# Side-chain changes at a minibinder's interface with the D3 protein

A phenylalanine on a helix near the C-terminus of the target, the D3 protein, is the landmark of this site: both helices of a 68-residue minibinder meet its ring. All structures and binding effects described here are computed, not measured.

Target sequence: MAFEWTDEAFAMIADKYDEALEAMVAAHRENNPSDESTDDELKGKYTTEALAEAVEGTDATVAGARMKLAKAGRYFKKPEGAKKTAKTASTSKGGGRTSKAEAQAALISVLTGKLGIDEASLEMDQFEKLTGKFAQHLADVLNTVNVA

Starting binder sequence: SNFFKRHSAKKREMLQLIRKVFQMILDAMKEKTKDMKDKKERERILQQVRDANAKAFTFVEKMDNFDD

Modelled complex:
């Protein structure tokens, strides 16, 4: 049921995470040349997004990958200054029930935005019946579809 | 033999719901792409949607708990 953390799987995800971080740091500096943040601070800023990319297309969870990377000393923590971002949704990572509605919204956003499906053609009452786990998974999988 | 494993009534109801959702998504994509001139590209897009639906369906078969 759960993702199997072999040495090979860890190495692949860790390399993808590091590559994503470096790309996001480079893009940040290109768009914000006066920003004096260190590389480590920027990696902490983008750590969650980079981790999501690293586990994309696998059965690994962001939380599981974060734990494995942290144990190996390769995880970049968010900067201390981000504590006042006031995103209470991010503090609910440990058991967020609110994620059902957010997961369903994410699925609909992928369908209407990336896939270009007309919202009027979707029966929203059916989507409200989906569990948050499935809605998030389907959104993640559909986000890999290449319609271009 | 694998289908004779006992699935809860909740799992069967969820699978039926998910098949409806998949068909709705696929039908919407067929309608969205029906005016594409490149029929090979249209089939590639639709095949990717079918593959995504199949991957998501396999995820549901592995789930033990549908309480949410």
């Amino acid at each position: 049921m759960a993702f199997e953390w072999t040495d090979e799987a860890f190495a692949m995800i860790a390399d993808k995470y590091d590559e994503a971080l470096e790309a996001m740091v480079a893009a940040h500096r290109e768009n914000n040349p006066s920003d004096e943040s260190t590389d480590d601070e920027l990696k902490g800023k983008y750590t969650t997004e980079a981790l999501a990319e690293a586990v994309e297309g696998t059965d690994a969870t962001v939380a599981g990958a974060r734990m494995k990377l942290a144990k190996a000393g390769r995880y970049f923590k968010k900067p201390e200054g981000a504590k006042k971002t006031a995103k209470t949704a991010s503090t609910s990572k440990g058991g967020g029930r609110t994620s059902k509605a957010e997961a369903q919204a994410a699925l609909i956003s992928v369908l209407t935005g990336k896939l270009g499906i007309d919202e009027a053609s979707l029966e929203m009452d059916q989507f409200e019946k989906l569990t948050g786990k499935f809605a998030q998974h389907l959104a993640d999988v559909l986000n890999t579809v290449n319609v271009a | 033999s694998n289908f004779f494993k006992r699935h809860s009534a909740k799992k069967r109801e969820m699978l039926q719901l998910i098949r409806k959702v998949f068909q709705m998504i696929l039908d919407a994509m067929k309608e969205k792409t029906k005016d594409m001139k490149d029929k090979k590209e249209r089939e590639r897009i639709l095949q990717q949607v079918r593959d995504a639906n199949a991957k998501a369906f396999t995820f549901v078969e592995k789930m033990d708990n549908f309480d949410d």

That landmark is target Phe134. Binder helix 1 also covers a hydrophobic surface that includes target Leu111, Ile117 and Phe127, while helix 2 runs toward the target's tail, Val145 to Ala148. Each design is compared with the reference, the best design up to that point, which is initially the starting sequence.

## The Phe134 patch and the target's tail

The first design combines S8M and I18V in helix 1. Binder Ser8 has no stable partner, while Ile18 rests against target Phe134. Per the calculation, the pair appears to boost binding, and both changes enter the reference. Val18 still meets Phe134, Met8 makes no lasting contact here, and binder Met14 and Phe59 reach target Phe134 and Lys133, respectively. The smaller valine may let its neighbours settle around the ring, although neither change is tested alone.

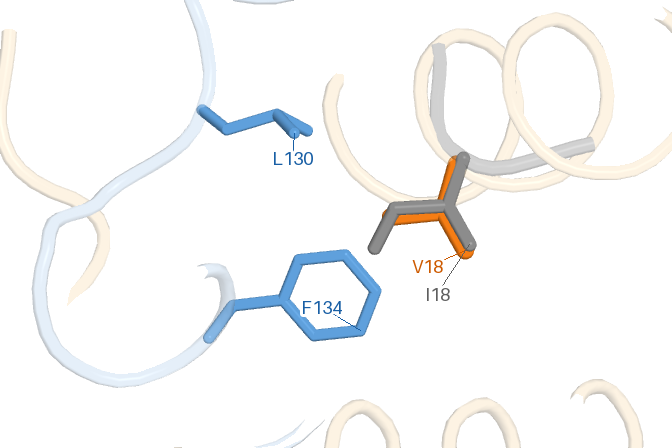
I18V beside target Leu130 and Phe134, with the old side chain gray, the new one orange and target residues blue. Each close-up shows one of several predicted models, with close polar atoms joined by dashes; only those that persist from model to model count as bonds in the text.

The next design pairs V49W in helix 2 with D67S in the binder's C-terminal loop. Val49 only grazes target Val145, as Asp67 does target Thr131. The variant is predicted to be strongly affinity-lowering and is set aside. It cannot be placed reliably on the target. Tryptophan may be too bulky for this space, but the loss of aspartate could also contribute.

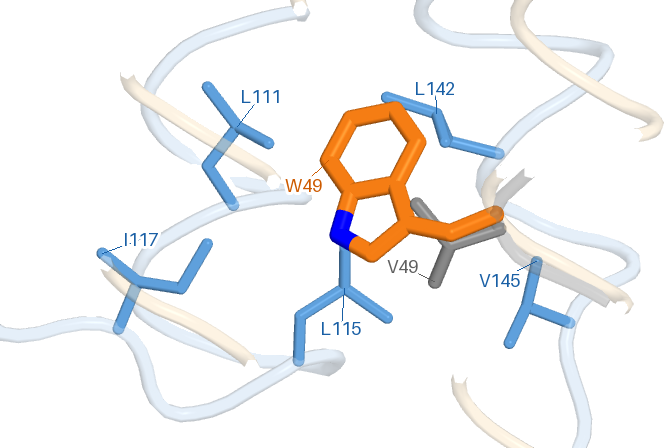
V49W laid onto the reference pose, among target Leu111, Leu115, Ile117, Leu142 and Val145.

E41K reverses the charge of a helix 2 residue that lightly brushes target Ala148. Given this change, the model would expect improved binding, and Lys41 is carried forward. The lysine lies against Ala148, and binder Arg44 gains a hydrogen bond to that residue's backbone. Because Ala148 ends the modelled chain, a positive side chain plausibly suits its terminal carboxylate better than a negative one.

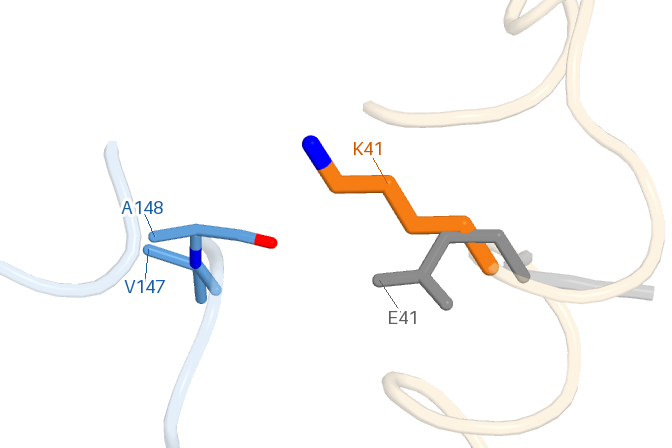
E41K beside target Val147 and Ala148.

F4K and I45S replace hydrophobic binder residues at separate sites: Phe4 in helix 1 touches target Ala23 and Met24, and Ile45 in helix 2 touches target Val147. Once they are introduced, the predicted interaction weakens sharply, and the reference stands. Lys4 finds no regular partner. Ser45 stays against Val147, which binder Met29 now also reaches, but binder Arg44 loses its hydrogen bonds to the tail. Reduced hydrophobic burial at either site could be responsible.

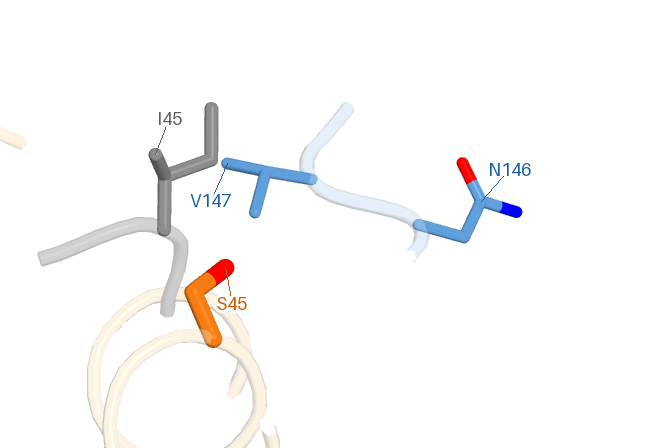
I45S beside target Asn146 and Val147.

## Along helix 1

M8G removes a helix 1 side chain that, in the current reference, leans on target Ala27. The change appears to compromise computed binding, so Met8 stays. Gly8 has no persistent contact with the target. The cost may reflect both lost packing and glycine's tendency to destabilize helices.

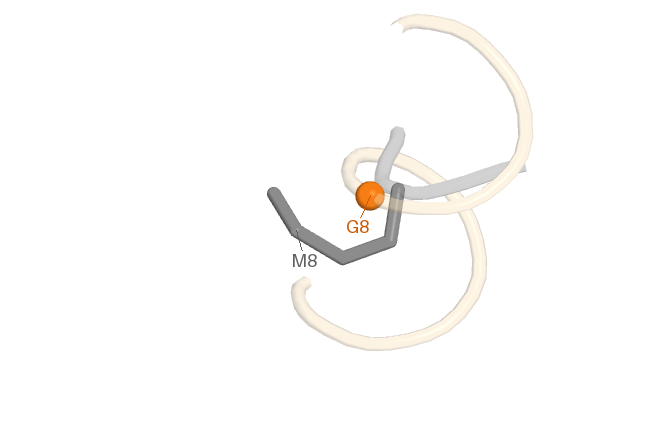
M8G, with no target residue near enough to be drawn.

M24R and A56S add polarity to both helices. Binder Met24 lies across target Leu122, Glu123 and Phe127, and binder Ala56 faces Phe134. This variant is predicted to be affinity-lowering and is not kept. Arg24 forms a salt bridge with Glu123 but leaves Phe127, while Ser56 remains against Phe134. The salt bridge may not repay the lost aromatic contact, or the serine hydroxyl may be costly to bury.

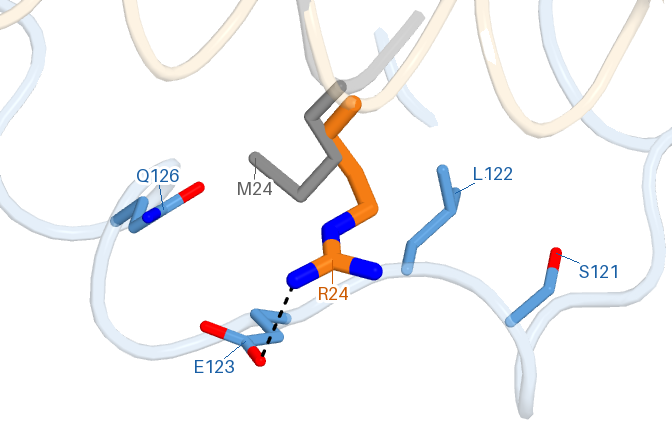
M24R with target Ser121, Leu122, Glu123 and Gln126.

## The tail backbone and the binder's loop

R44E reverses the charge of the helix 2 arginine that hydrogen-bonds to the backbone of target Asn146 and Ala148. With this change, the model would expect diminished binding, and Arg44 is retained. Glu44 does not engage the target, the binder shifts, and its Lys41 leaves Ala148. Glutamate cannot donate hydrogen bonds to backbone oxygens, and the chain terminus probably repels it.

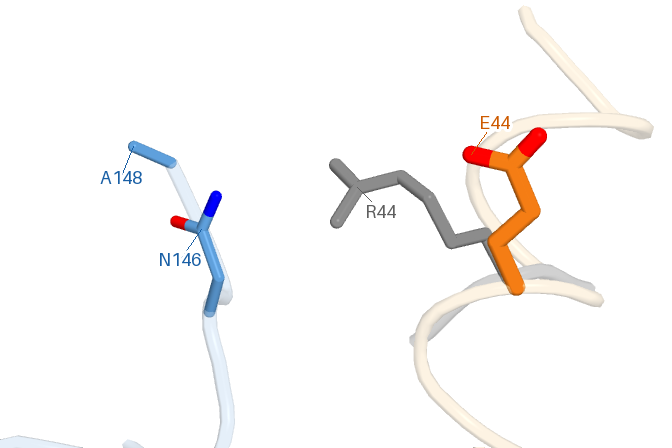
R44E near target Asn146 and Ala148.

D64P alters the loop after helix 2, where binder Asp64 makes glancing contact with target Glu49. Once proline is introduced, the modelled interaction weakens, and the change is dropped. Pro64 has no stable partner, and binder Asp68 loses its salt bridge to target Lys100. Proline's restricted backbone may redirect the end of the loop.

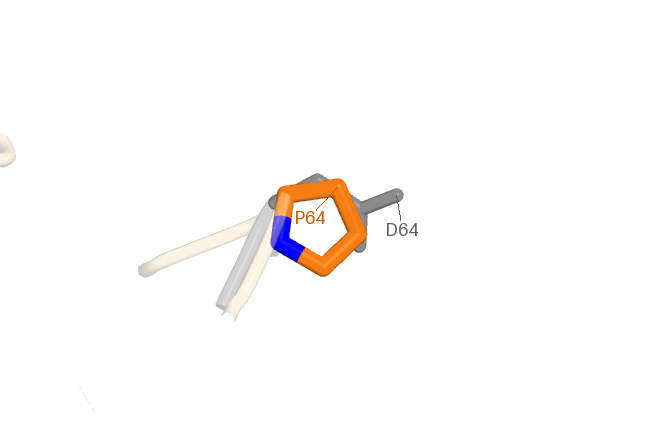
D64P, with no target residue within drawing range.

Q48Y replaces a helix 2 glutamine that sits against target Val145 and Asn146 and hydrogen-bonds to the Asn146 backbone. Per the prediction, it appears to compromise binding, so Gln48 stays. Tyr48 preserves the packing but not the hydrogen bond, and binder Arg44 also loses its bond to Asn146. This suggests that a well-placed amide serves the tail better than extra aromatic surface.

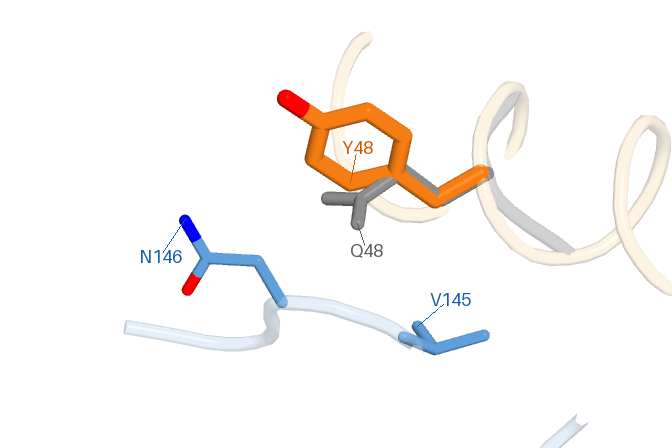
Q48Y against target Val145 and Asn146.

## The hydrophobic centre

K5M and M14F both fall in helix 1, where Lys5 has no regular target contact and Met14 touches Phe134. The variant is predicted to be affinity-enhancing and becomes the reference. Phe14 spans target Leu130, Thr131 and Phe134, and binder Met63 also reaches Phe134, while Met5 stays clear of the target. Broader packing by the new ring is the likelier explanation, although the two changes are not separated.

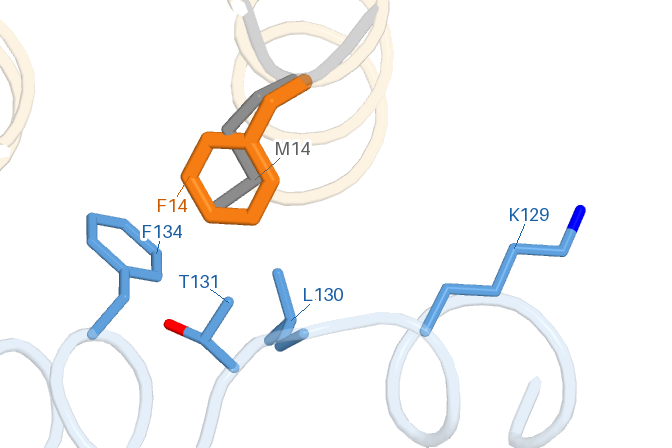
M14F with target Lys129, Leu130, Thr131 and Phe134.

I25K changes the helix 1 residue that contacts target Leu111. Given this change, the model would expect greatly diminished binding, and Ile25 remains. No dependable arrangement of the complex emerges. The probable cause is a charge forced among nonpolar side chains, where it would lose water without gaining a partner.

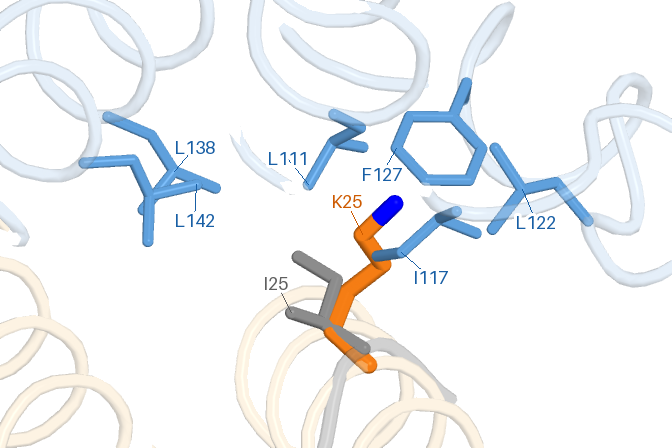
I25K laid onto the reference pose, among target Leu111, Ile117, Leu122, Phe127, Leu138 and Leu142.

M29I lies one helical turn further on, where binder Met29 touches target Leu115 and Ile117. Once it is introduced, the predicted interaction persists essentially unaltered, and the reference keeps Met29. Ile29 holds Ile117 but not Leu115, which suggests some latitude in hydrophobic shape here.

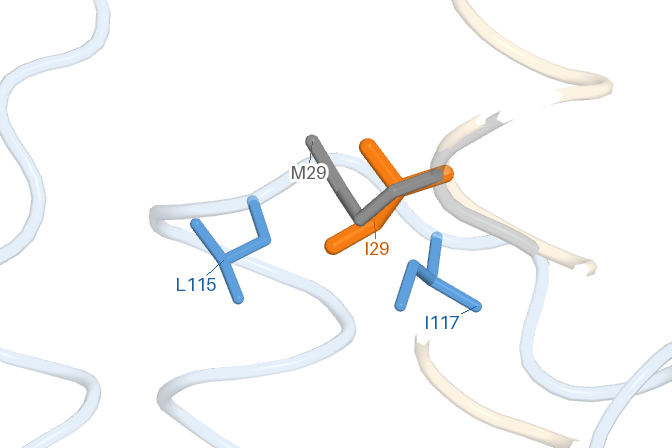
M29I beside target Leu115 and Ile117.

V60A trims a helix 2 residue that abuts target Phe134. Per the calculation, it appears to boost binding, and Ala60 joins the reference. Alanine keeps the Phe134 contact, while binder Phe4 gains target Tyr46 and binder Met8 settles against target Ala27 and His28. The smaller, helix-favoring residue may let the binder seat more closely against this second surface.

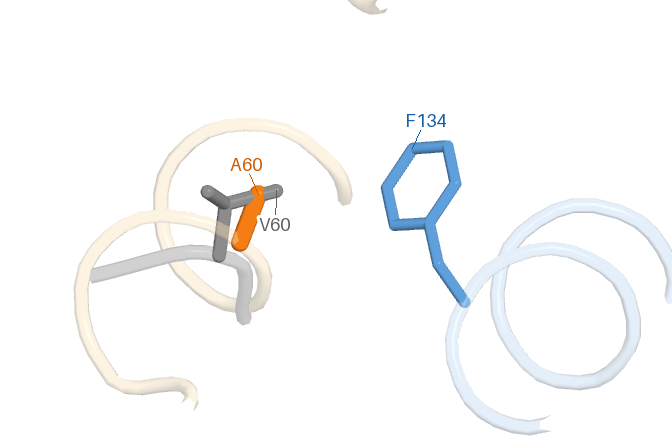
V60A facing target Phe134.

## The flanks of the central patch

I45R and V49A alter the helix 2 residues that cover target Val147 and Val145, respectively. The variant is predicted to be strongly affinity-lowering, and neither change is kept. Arg45 still meets Val147 and hydrogen-bonds to its backbone, but Ala49 scarcely reaches Val145, and the distant binder residues Phe4 and Met8 lose contacts. Added hydrogen bonding apparently fails to replace hydrophobic cover, though each change's share is unknown.

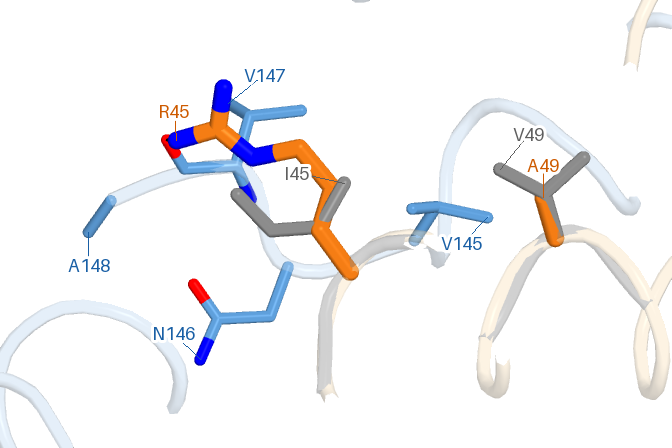
I45R and V49A along target Val145, Asn146, Val147 and Ala148.

M63T shortens a binder loop residue that reaches target Thr131 and Phe134. With threonine here, the model would expect diminished binding, so Met63 is retained. Thr63 makes no lasting contact, and the binder shifts, drawing its Phe4 from target Tyr46 and its Met8 from target Ala27 and His28. Methionine's length probably lets the loop join the packing around Phe134.

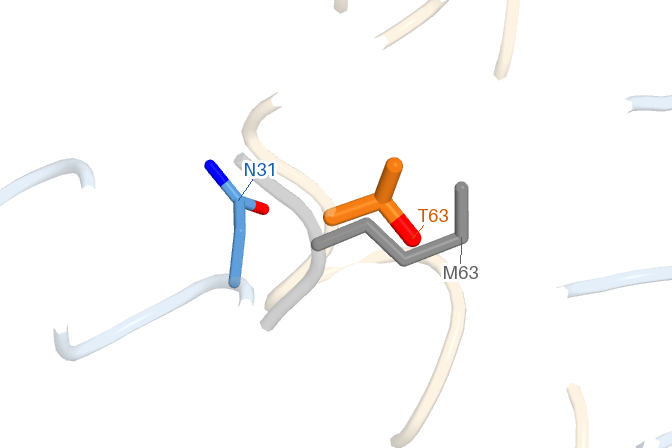
M63T with target Asn31.

L17F and I25V resize hydrophobic residues of helix 1. Leu17 lies along target Gln126, Lys129 and Leu130, and Ile25 meets target Leu111. Once both are introduced, the computed interaction weakens greatly, and the reference is unchanged. In a shifted pose, Phe17 trades Lys129 for target Phe127, and Val25 leaves Leu111 for target Leu115, Ile117 and Leu142. Binder Phe4 and Met8 again lose contacts. Either change could disturb how the helix seats, even though both preserve hydrophobicity.

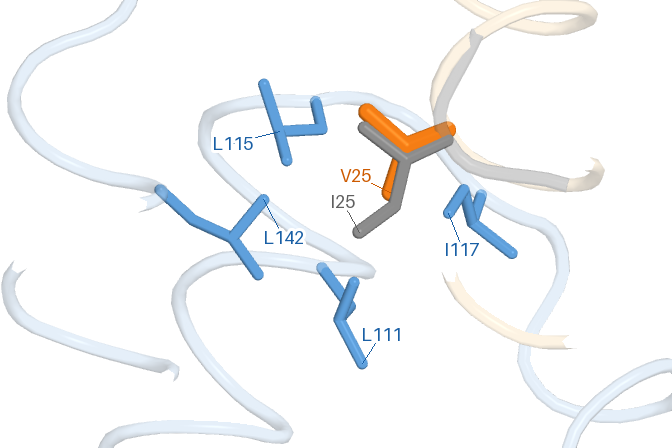
I25V among target Leu111, Leu115, Ile117 and Leu142.

F14E puts a carboxylate in place of the binder ring that spans target Leu130, Thr131 and Phe134. Per the prediction, it appears to compromise binding severely, and Phe14 stays. Glu14 holds no stable contact, the binder moves, and its Phe4 and Met8 lose packing. Methionine and phenylalanine both engage this patch, so a nonpolar side chain seems to be what it requires.

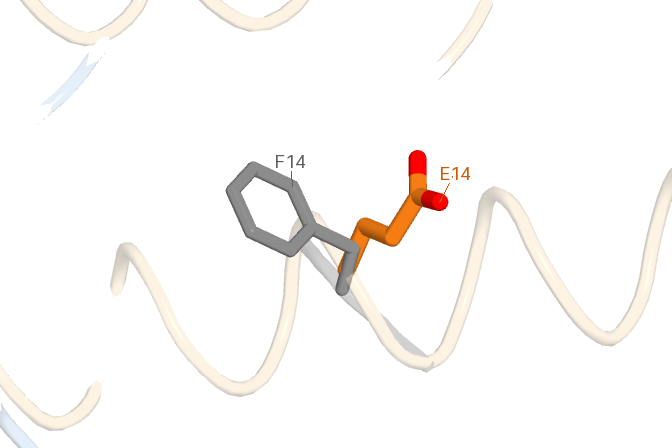
F14E, with no target residue close enough to be shown.

## The interface as a whole

The best design carries S8M, I18V, E41K, K5M, M14F and V60A. It is predicted to bind far better than the starting sequence, and its interface is modelled with confidence.

Final binder sequence: SNFFMRHMAKKREFLQLVRKVFQMILDAMKEKTKDMKDKKKRERILQQVRDANAKAFTFAEKMDNFDD

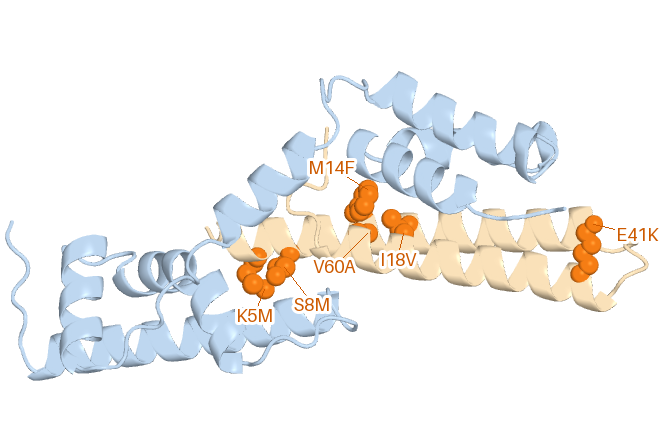
The final complex, with the target pale blue, the binder pale orange and side chains that differ from the start as orange spheres.

The predictions favor a close nonpolar enclosure of target Phe134, with large side chains at binder Phe14, Phe22, Phe59 and Met63 and small ones at Val18, Ala56 and Ala60. Along helix 1, they favor hydrophobic Leu17, Met24 and Ile25, with methionine or isoleucine at position 29. Binder Phe4 and Met8 extend the packing to the surface around target Ala27 and Tyr46.

At the target's tail, the predictions favor aliphatic cover from binder Ile45 and Val49, hydrogen bonds from Arg44 and Gln48 to the target backbone, and positive charge at Lys41. They disfavor acidic residues at binder positions 14, 41 and 44, lysine at 25, glycine at 8, tyrosine at 48, threonine at 63 and proline at 64. Paired changes also argue, less directly, against resizing positions 17, 25 and 49, or giving up hydrophobic packing for a new salt bridge or hydrogen bond.